# Fitting an antibody Fv to a Pseudovibrio thioesterase

The starting design was an antibody Fv that met its target, a Pseudovibrio thioesterase, mostly through VH. All structures and binding outcomes here came from computation, not measurement.

Target sequence: MFSKSVVSLRVLPSDIDMNIHLTNSRYLAMMDFGRVDHMSRTKLGKAIFRNKWTPLANHATVRFRRELPFMEPFKLESEIVYWTEEAAVMEQRFIFTRGQKKGIVAATGLVRVSMYDRAQKAFVPTTTVLQETDTPVRELKLQPHIEAFLKEEKAIQAYERKSAGIAPVDSLEIPAAENDQSKADNRKHG

Starting design: VH: QVQLVQSGAEVKKPGASVKVSCKASGYKFLYHKLHWVRQAPGQGLEWMGTIKPLSGRTNYAQKFQGRVSMTRDTSTSTVYMELSSLRYEDTAVYYCARQGLRRGKFGEIIPTRNFDYWGQGTLVTVSS VL: QSVLTQPASVSGSPGQSITISCTGTSSDVELLEYVSWYQQHPGKAPKLMIYEVSRRPSGVSSRFSGSKSGNTASLTISGLQAEDEADYYCFSALSTTTYVFGGGTKLTVL

Backbone model:
Amino acid sequence: MFSKSVVSLRVLPSDIDMNIHLTNSRYLAMMDFGRVDHMSRTKLGKAIFRNKWTPLANHATVRFRRELPFMEPFKLESEIVYWTEEAAVMEQRFIFTRGQKKGIVAATGLVRVSMYDRAQKAFVPTTTVLQETDTPVRELKLQPHIEAFLKEEKAIQAYERKSAGIAPVDSLEIPAAENDQSKADNRKHG
Amino acid sequence: QVQLVQSGAEVKKPGASVKVSCKASGYKFLYHKLHWVRQAPGQGLEWMGTIKPLSGRTNYAQKFQGRVSMTRDTSTSTVYMELSSLRYEDTAVYYCARQGLRRGKFGEIIPTRNFDYWGQGTLVTVSS
Amino acid sequence: QSVLTQPASVSGSPGQSITISCTGTSSDVELLEYVSWYQQHPGKAPKLMIYEVSRRPSGVSSRFSGSKSGNTASLTISGLQAEDEADYYCFSALSTTTYVFGGGTKLTVL
Repeated sequence: MFSKSVVSLRVLPSDIDMNIHLTNSRYLAMMDFGRVDHMSRTKLGKAIFRNKWTPLANHATVRFRRELPFMEPFKLESEIVYWTEEAAVMEQRFIFTRGQKKGIVAATGLVRVSMYDRAQKAFVPTTTVLQETDTPVRELKLQPHIEAFLKEEKAIQAYERKSAGIAPVDSLEIPAAENDQSKADNRKHG
Repeated sequence: QVQLVQSGAEVKKPGASVKVSCKASGYKFLYHKLHWVRQAPGQGLEWMGTIKPLSGRTNYAQKFQGRVSMTRDTSTSTVYMELSSLRYEDTAVYYCARQGLRRGKFGEIIPTRNFDYWGQGTLVTVSS
Repeated sequence: QSVLTQPASVSGSPGQSITISCTGTSSDVELLEYVSWYQQHPGKAPKLMIYEVSRRPSGVSSRFSGSKSGNTASLTISGLQAEDEADYYCFSALSTTTYVFGGGTKLTVL
């Protein structure tokens, strides 16, 4: 599940705007494809089908740094960079693969993905997804930009509830935090 | 508050089957895998297998493959273990145990590889 | 298949520190990264004392600590008390789906 997915792509005639570059809306479409590829390469795809889960991408951001011109080859990397009780955060990177720009990141996106269980008519906690896929546990450092993305999502949720006249709602029940007697774990610098 | 309450002791003849229940309460049943562990008199703990409550999918220890069946009922938050073709050496106390969760250093929720809560145990005696 | 080896028994006097070992027979370093320890008094269900080598659950006395070195995990009980007399089991994963207990160690407080 935590493996990086890599897809090789090219900017095609159907992907461009009037400036002969990849149109902003097509980044989201390519990111959808990248997430499907990631699911298909992991046990997550089988779990989704077997358990009748519906993956929901309810918050996405894309930061554009450099344009991808017509016919430009690139790779799209997709990986899970953090998770909360309710959702995983995927980072997706558009990377030049040729010329002087090789290795340069053209765009970066963050996507919040949750799972809805159609059979249970409920959202699936991320810990349950990890257990159902037999995923080895991996501690993922909460980088500042991911933390900011998650805080933005919470602020939007609170704003929307207030605008609708709905009282604030706490998250799903979370097991109590445990005190750990071990020394600092150097592997968490990862 | 977390409780795992098992069915009562049973006496069975060789060749029969036994089905032990484990009713969970005080936590979200679907969030935690459940395991079965047995202990023969005077012997150590022996892991038998696990069940994922959401899907009902199982993994069994090789020793019990073909003789054990683990199921669950999500409406009653209950897990069952059935052991067939009983032998005298299957006389043991059978425990259900819940697999734990913890928070990581960065607040993420991590499934652990240990048993934080146990049932009281069910004695199954196989005798003629 | 028991891949975790424990001594059959250990003993100590009240107030002493004792250590119970759990030795893996595999070169798989990951085997000991998830070691947990269970205490079991006669007629009672096991109780989790230590998990993930050195983590202590809420409500477990700080006299219990865990560590590992090389292919051996250790449970240390400091300030030994009569109530510590019990059987102790180490436990870990053979894989993400398969688990194993050590043979158990009987602790006697003299």

Numbering runs sequentially along each chain, without an antibody scheme. CDR-H3 stretched from VH F106, against target Y82, K141 and L142, to VH P111, against target T127, L130, Q131 and V137. CDR-H1 rested on target Q120, P125 and Q131, while CDR-H2 hydrogen-bonded to target E132 and formed a salt bridge with D134. VL touched target D134 and P136, and VL R55 paired with target D180.

## The helices and the C-terminal loop

Round 1 changed VH R to E at position 57 and P to D at position 111. The variant was far less likely to bind, by the model. VH R57 had sat near the like charge of target R50, and VH P111 had nestled against target T127, L130, Q131 and V137. Putting a carboxylate on that partly hydrophobic patch may have been costly, but no reliable pose emerged, and the two mutations could not be separated.

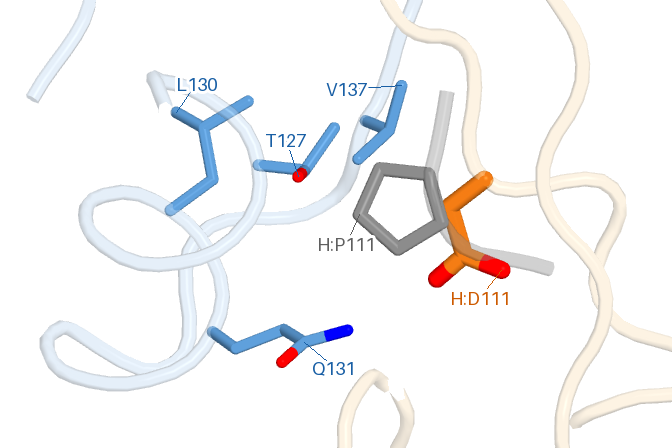
VH P to D at position 111, with the old side chain in gray, the new one in orange, and target T127, L130, Q131 and V137 in blue. Throughout, dashed lines are the polar contacts of just the one model drawn; some don't hold up in repeat predictions, and the text doesn't count them.

Round 2 made one mutation, VH P to I at position 111, which was expected to reduce affinity sharply. The model could not place this variant with confidence. Isoleucine is nonpolar too, so the starting loop may have depended on proline's compact shape or its backbone restraint.

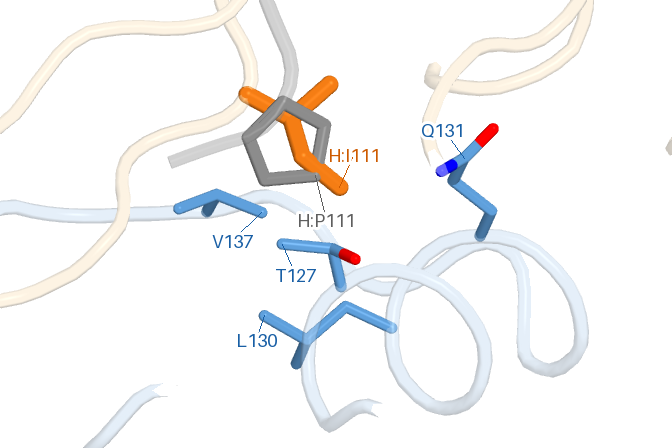
VH P to I at position 111, beside target T127, L130, Q131 and V137.

Round 3 combined VH K to H at position 28, VH R to Y at position 103 and VL R to K at position 55. A much weaker binder was expected. VH K28 had made no stable contact, VH R103 had leaned on target I174, and VL R55 had supplied the salt bridge to target D180. Without a dependable pose, the cause stayed unclear, and the starting design remained the baseline.

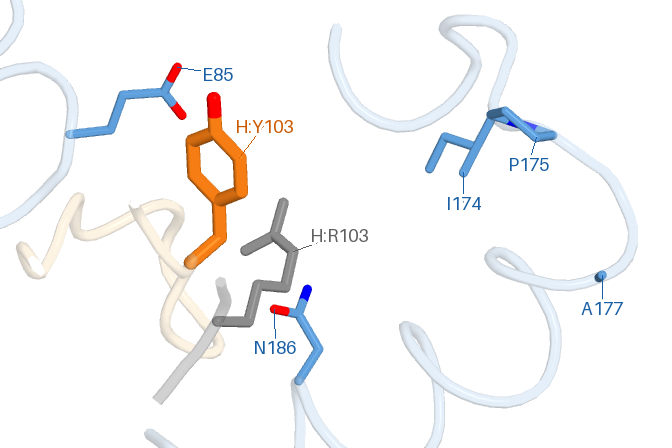
VH R to Y at position 103, with target E85, I174, P175, A177 and N186.

## The aromatic positions and their neighbors

In round 4, VH went from Y to W at position 31 and from F to Y at position 106. Together these were expected to enhance affinity, and both entered the baseline. VH W31 kept the contact with target P125 and added packing and a backbone hydrogen bond with T128. VH Y106 retained its predecessor's contacts and also reached target L140. Larger rings plausibly covered more surface, though neither was tested alone. The pose shifted, and the VL R55 salt bridge disappeared.

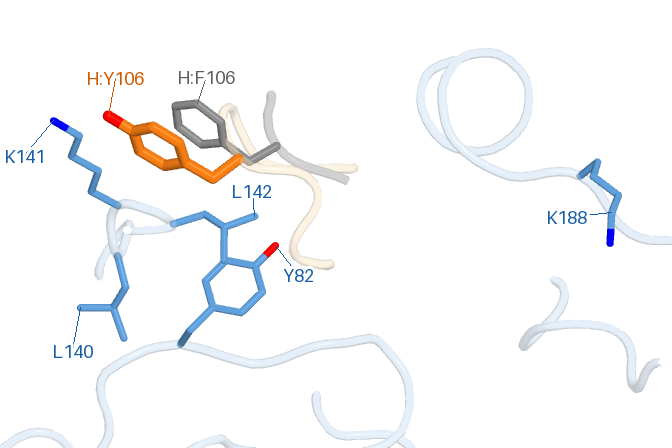
VH F to Y at position 106, among target Y82, L140, K141, L142 and K188.

Round 5 brought three VH mutations: S to G at position 55, D to Y at position 116 and Y to F at position 117. Predicted binding was about the same, so the baseline stood. Glycine gave up serine's hydrogen bonds to target E132, but VH K52 and R57 found the backbone of target Q131 and E132, perhaps compensating. VH Y116 picked up target Q181, while VH F117 only grazed the target, as tyrosine had.

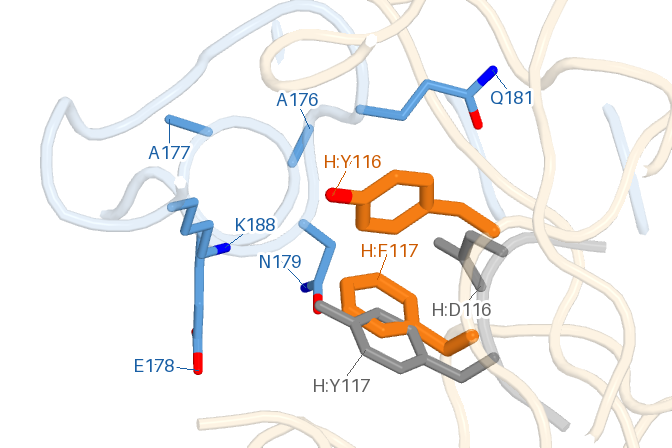
VH D to Y at position 116 and Y to F at position 117, near target A176, A177, E178, N179 and Q181.

Round 6 tried VH L to I at position 30 with R to K at position 57. By the model, binding became much less likely. The original residues had packed against target Q120 and R50, respectively. Both mutations were chemically conservative, yet no trustworthy pose resulted, and the contacts did not explain why.

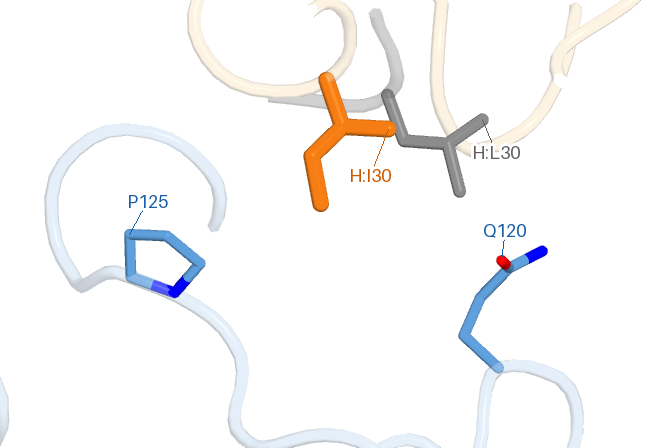
VH L to I at position 30, next to target Q120 and P125.

Round 7 paired VH Y to D at position 106 with VL P to D at position 57, and the expected result was a far weaker binder. VL P57 had no lasting target contact, whereas VH Y106 had lain across target Y82 and L140 to L142. Replacing that ring with a short, charged group was the likelier cause, although the variant's placement was too uncertain to confirm it.

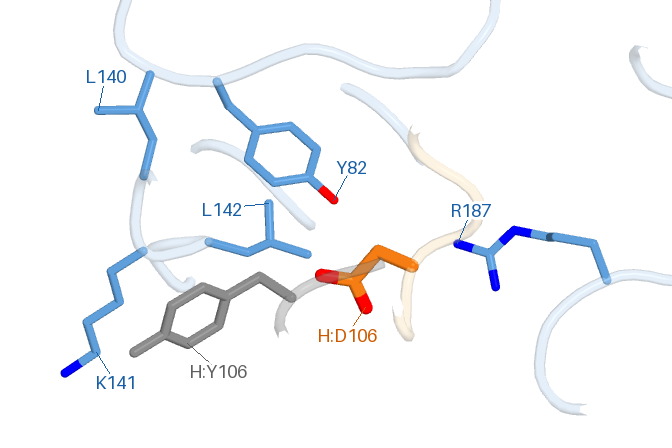
VH Y to D at position 106, with the variant laid onto the earlier pose near target Y82, L140, K141 and L142.

## CDR-H3 around target W83

Round 8 changed only VH I to L at position 110. This design was more likely to bind, by the model, and became the baseline. Isoleucine had packed against target V137, while leucine reached W83 and E139 as well. The two are isomers, but leucine branches farther from the backbone, which probably suited this surface. VH Y106 let go of target L142 along the way.

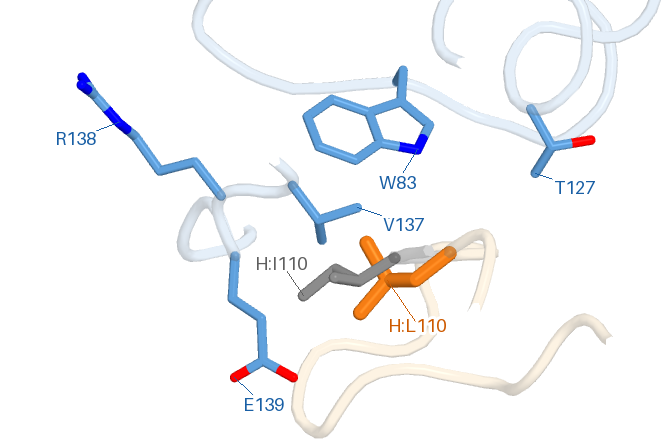
VH I to L at position 110, with target W83, T127, V137, R138 and E139.

Round 9 introduced VH E to Q at position 108, P to I at position 111 and T to L at position 112. Expected affinity hardly moved, and none was kept. VH Q108 removed a like-charge pairing with target E139 and hydrogen-bonded to the backbone of W83 and L140. VH L112 merely brushed target A177, and the shifted pose lost contacts with target Q120, T128 and W53 while gaining others. VH I111 held the same patch as proline, so its effect in round 2 evidently depended on the surrounding sequence.

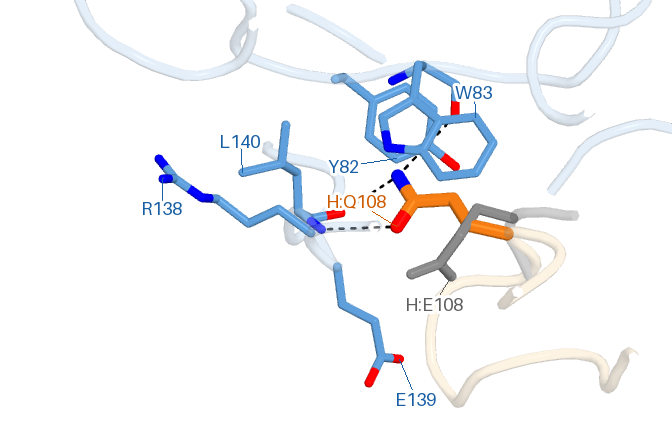
VH E to Q at position 108, beside target Y82, W83, R138, E139 and L140.

Round 10 took VH E to Q at position 108 again, now with Q to N at position 99 and D to A at position 116. The combination was expected to be a stronger binder, and all three were carried forward. The neutral amide of VH Q108 hydrogen-bonded to the backbone of target W83 and L140 without repelling E139. As the pose moved, VH K105 gained a backbone hydrogen bond to target E139, while VH L101 and I109 left target T127. VH N99 and A116 made no steady contacts. Charge relief was a plausible contributor, but round 9 had shown that it guaranteed nothing.

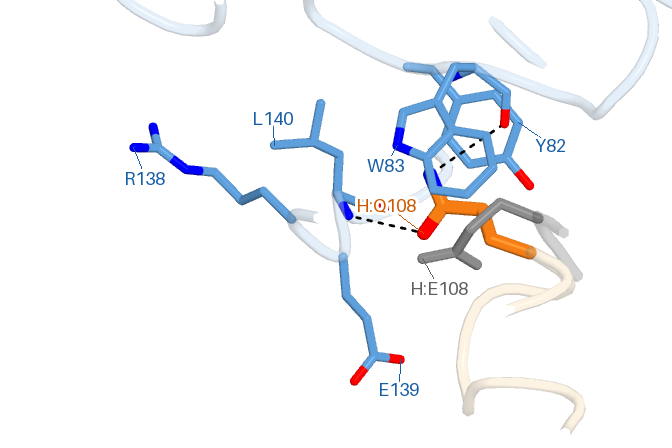
VH E to Q at position 108, shown with target Y82, W83, E139 and L140.

Round 11 swapped VH R to K at position 103, leaving the model's likelihood of binding essentially unchanged. Arginine had skimmed target N179, and lysine settled against I174 instead. This peripheral spot seemed to accept either positive side chain, and the baseline kept arginine.

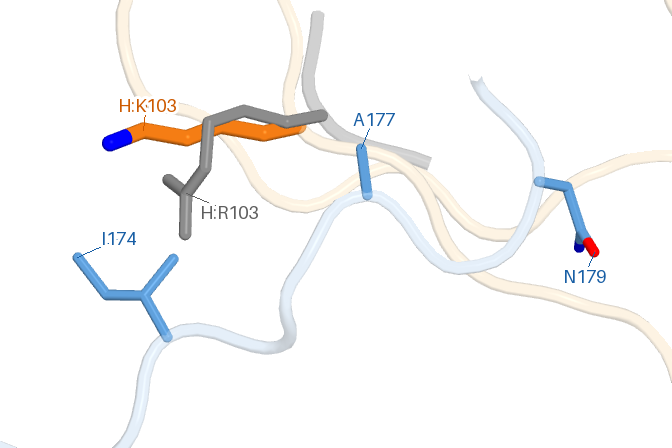
VH R to K at position 103, near target I174, A177 and N179.

Round 12 mutated VH Q to F at position 108 and VL E to L at position 52. The pair was expected to reduce affinity and was dropped. VH F108 still met target Y82 but lost the packing on W83 and the hydrogen bonds to the target backbone, which a phenyl ring cannot make. VL position 52 had no steady contact either way, pointing to the lost amide as the likelier explanation.

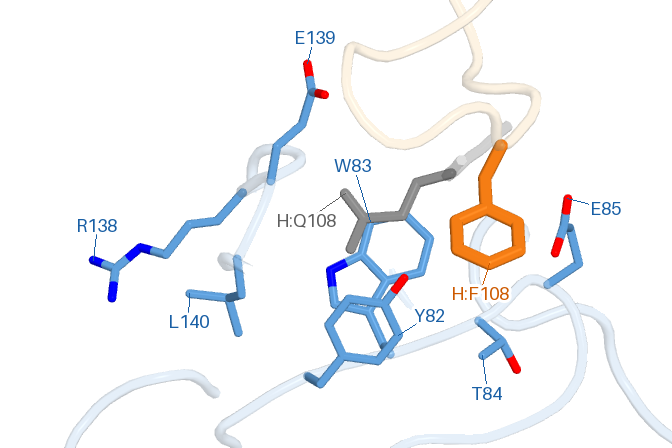
VH Q to F at position 108, with target Y82, W83, E85, E139 and L140.

## CDR-H2 and the rim of the site

Round 13 changed VH R to N at position 57. The variant was about as likely to bind as the baseline, by the model, and was not adopted. Asparagine removed the like-charge encounter with target R50 but also the packing against it, and only brushed E132. Those effects may have canceled.

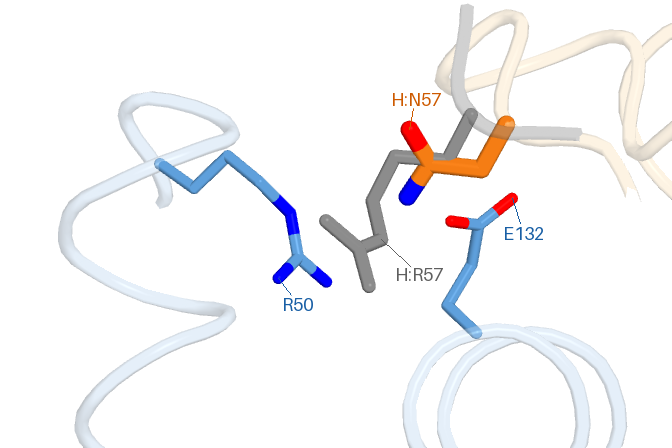
VH R to N at position 57, near target R50 and E132.

Round 14 combined VH R to Y at position 103, VH Y to L at position 106 and VL R to F at position 55. A weaker binder was expected, so the baseline held. In a shifted pose, VH Y103 engaged target I174, E178, D180 and S182, and VL F55 met target D185 and R187. VH L106 left target Y82, L140 and K141 for L142, E147 and L150, while VH W31 lost target A122 and V124. The new contacts apparently did not repay those surrendered.

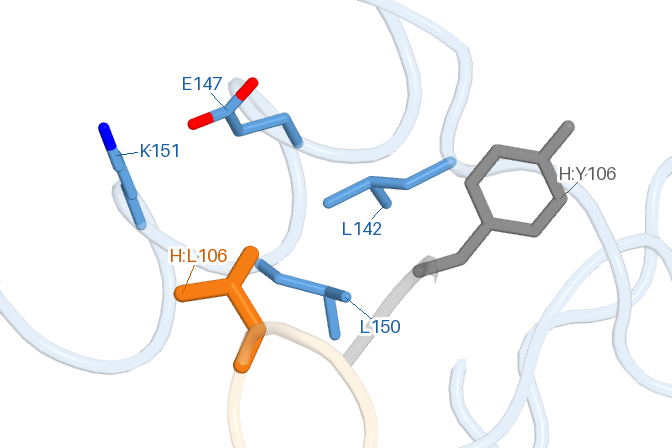
VH Y to L at position 106, with the old binder laid onto the new pose near target L142, E147, L150 and K151.

Round 15 made VH L to M at position 54 and S to T at position 55. These lowered the expected affinity and were set aside. VH M54 stayed on target W53 but traded E132 for T128. VH T55 still hydrogen-bonded to target E132, though the bond through the binder's backbone was gone. The pose shifted, and a looser hold on that helix may explain the decline.

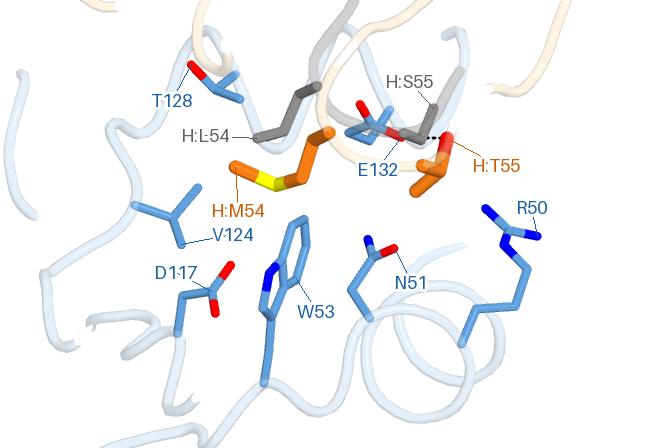
VH L to M at position 54 and S to T at position 55, around target N51, W53, T128 and E132.

Round 16 tested VH K to V at position 28 and I to F at position 109. Expected binding strength stayed level, and neither was retained. Position 28 remained out of steady contact, while VH F109 kept target E85 and added I174. Extra bulk toward that loop seemed to offer little.

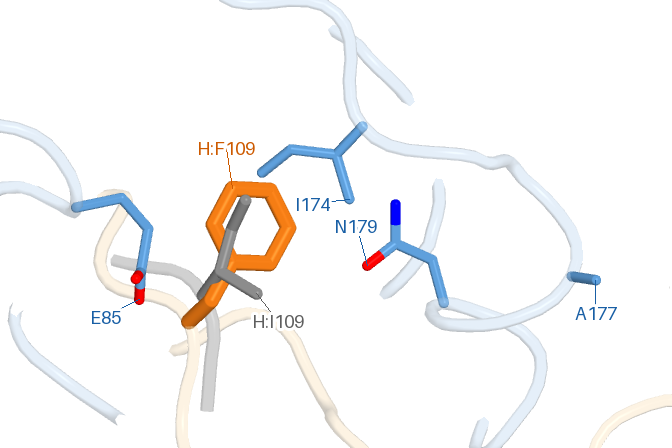
VH I to F at position 109, with target E85, I174, A177 and N179.

## The whole interface

The best design was the baseline from round 10, carrying VH W31, N99, Y106, Q108, L110 and A116 with VL unchanged. By the model, it was far more likely to bind than the start, and its interface was predicted with confidence.

Final design: VH: QVQLVQSGAEVKKPGASVKVSCKASGYKFLWHKLHWVRQAPGQGLEWMGTIKPLSGRTNYAQKFQGRVSMTRDTSTSTVYMELSSLRYEDTAVYYCARNGLRRGKYGQILPTRNFAYWGQGTLVTVSS VL: QSVLTQPASVSGSPGQSITISCTGTSSDVELLEYVSWYQQHPGKAPKLMIYEVSRRPSGVSSRFSGSKSGNTASLTISGLQAEDEADYYCFSALSTTTYVFGGGTKLTVL

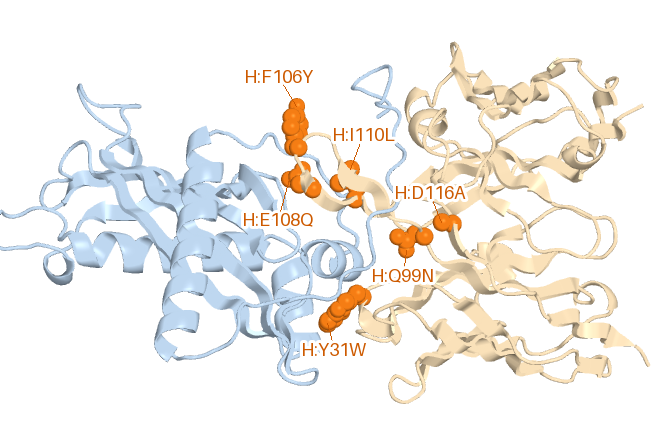
The final complex, with the target in pale blue, the binder in pale orange and side chains that differ from the start as orange spheres.

The predictions favored an interface carried by CDR-H3: an aromatic at VH 106 near target L140 and K141, a neutral amide at VH 108 for the backbone of target W83 and L140, and leucine at VH 110 against target W83 and E139. Only that leucine's benefit was isolated. Proline was the safer choice at VH 111. Elsewhere, they favored tryptophan at VH 31 across target P125 and T128, with VH L54 and S55 on target E132 and VH K52 paired with target D134.

They argued against acidic side chains at VH 106, 108 and 111, leucine at VH 106 and phenylalanine at VH 108, although each was judged alongside other mutations. Added contacts with the target's C-terminal loop, from I174 onward, brought no predicted gain in the variants that made them.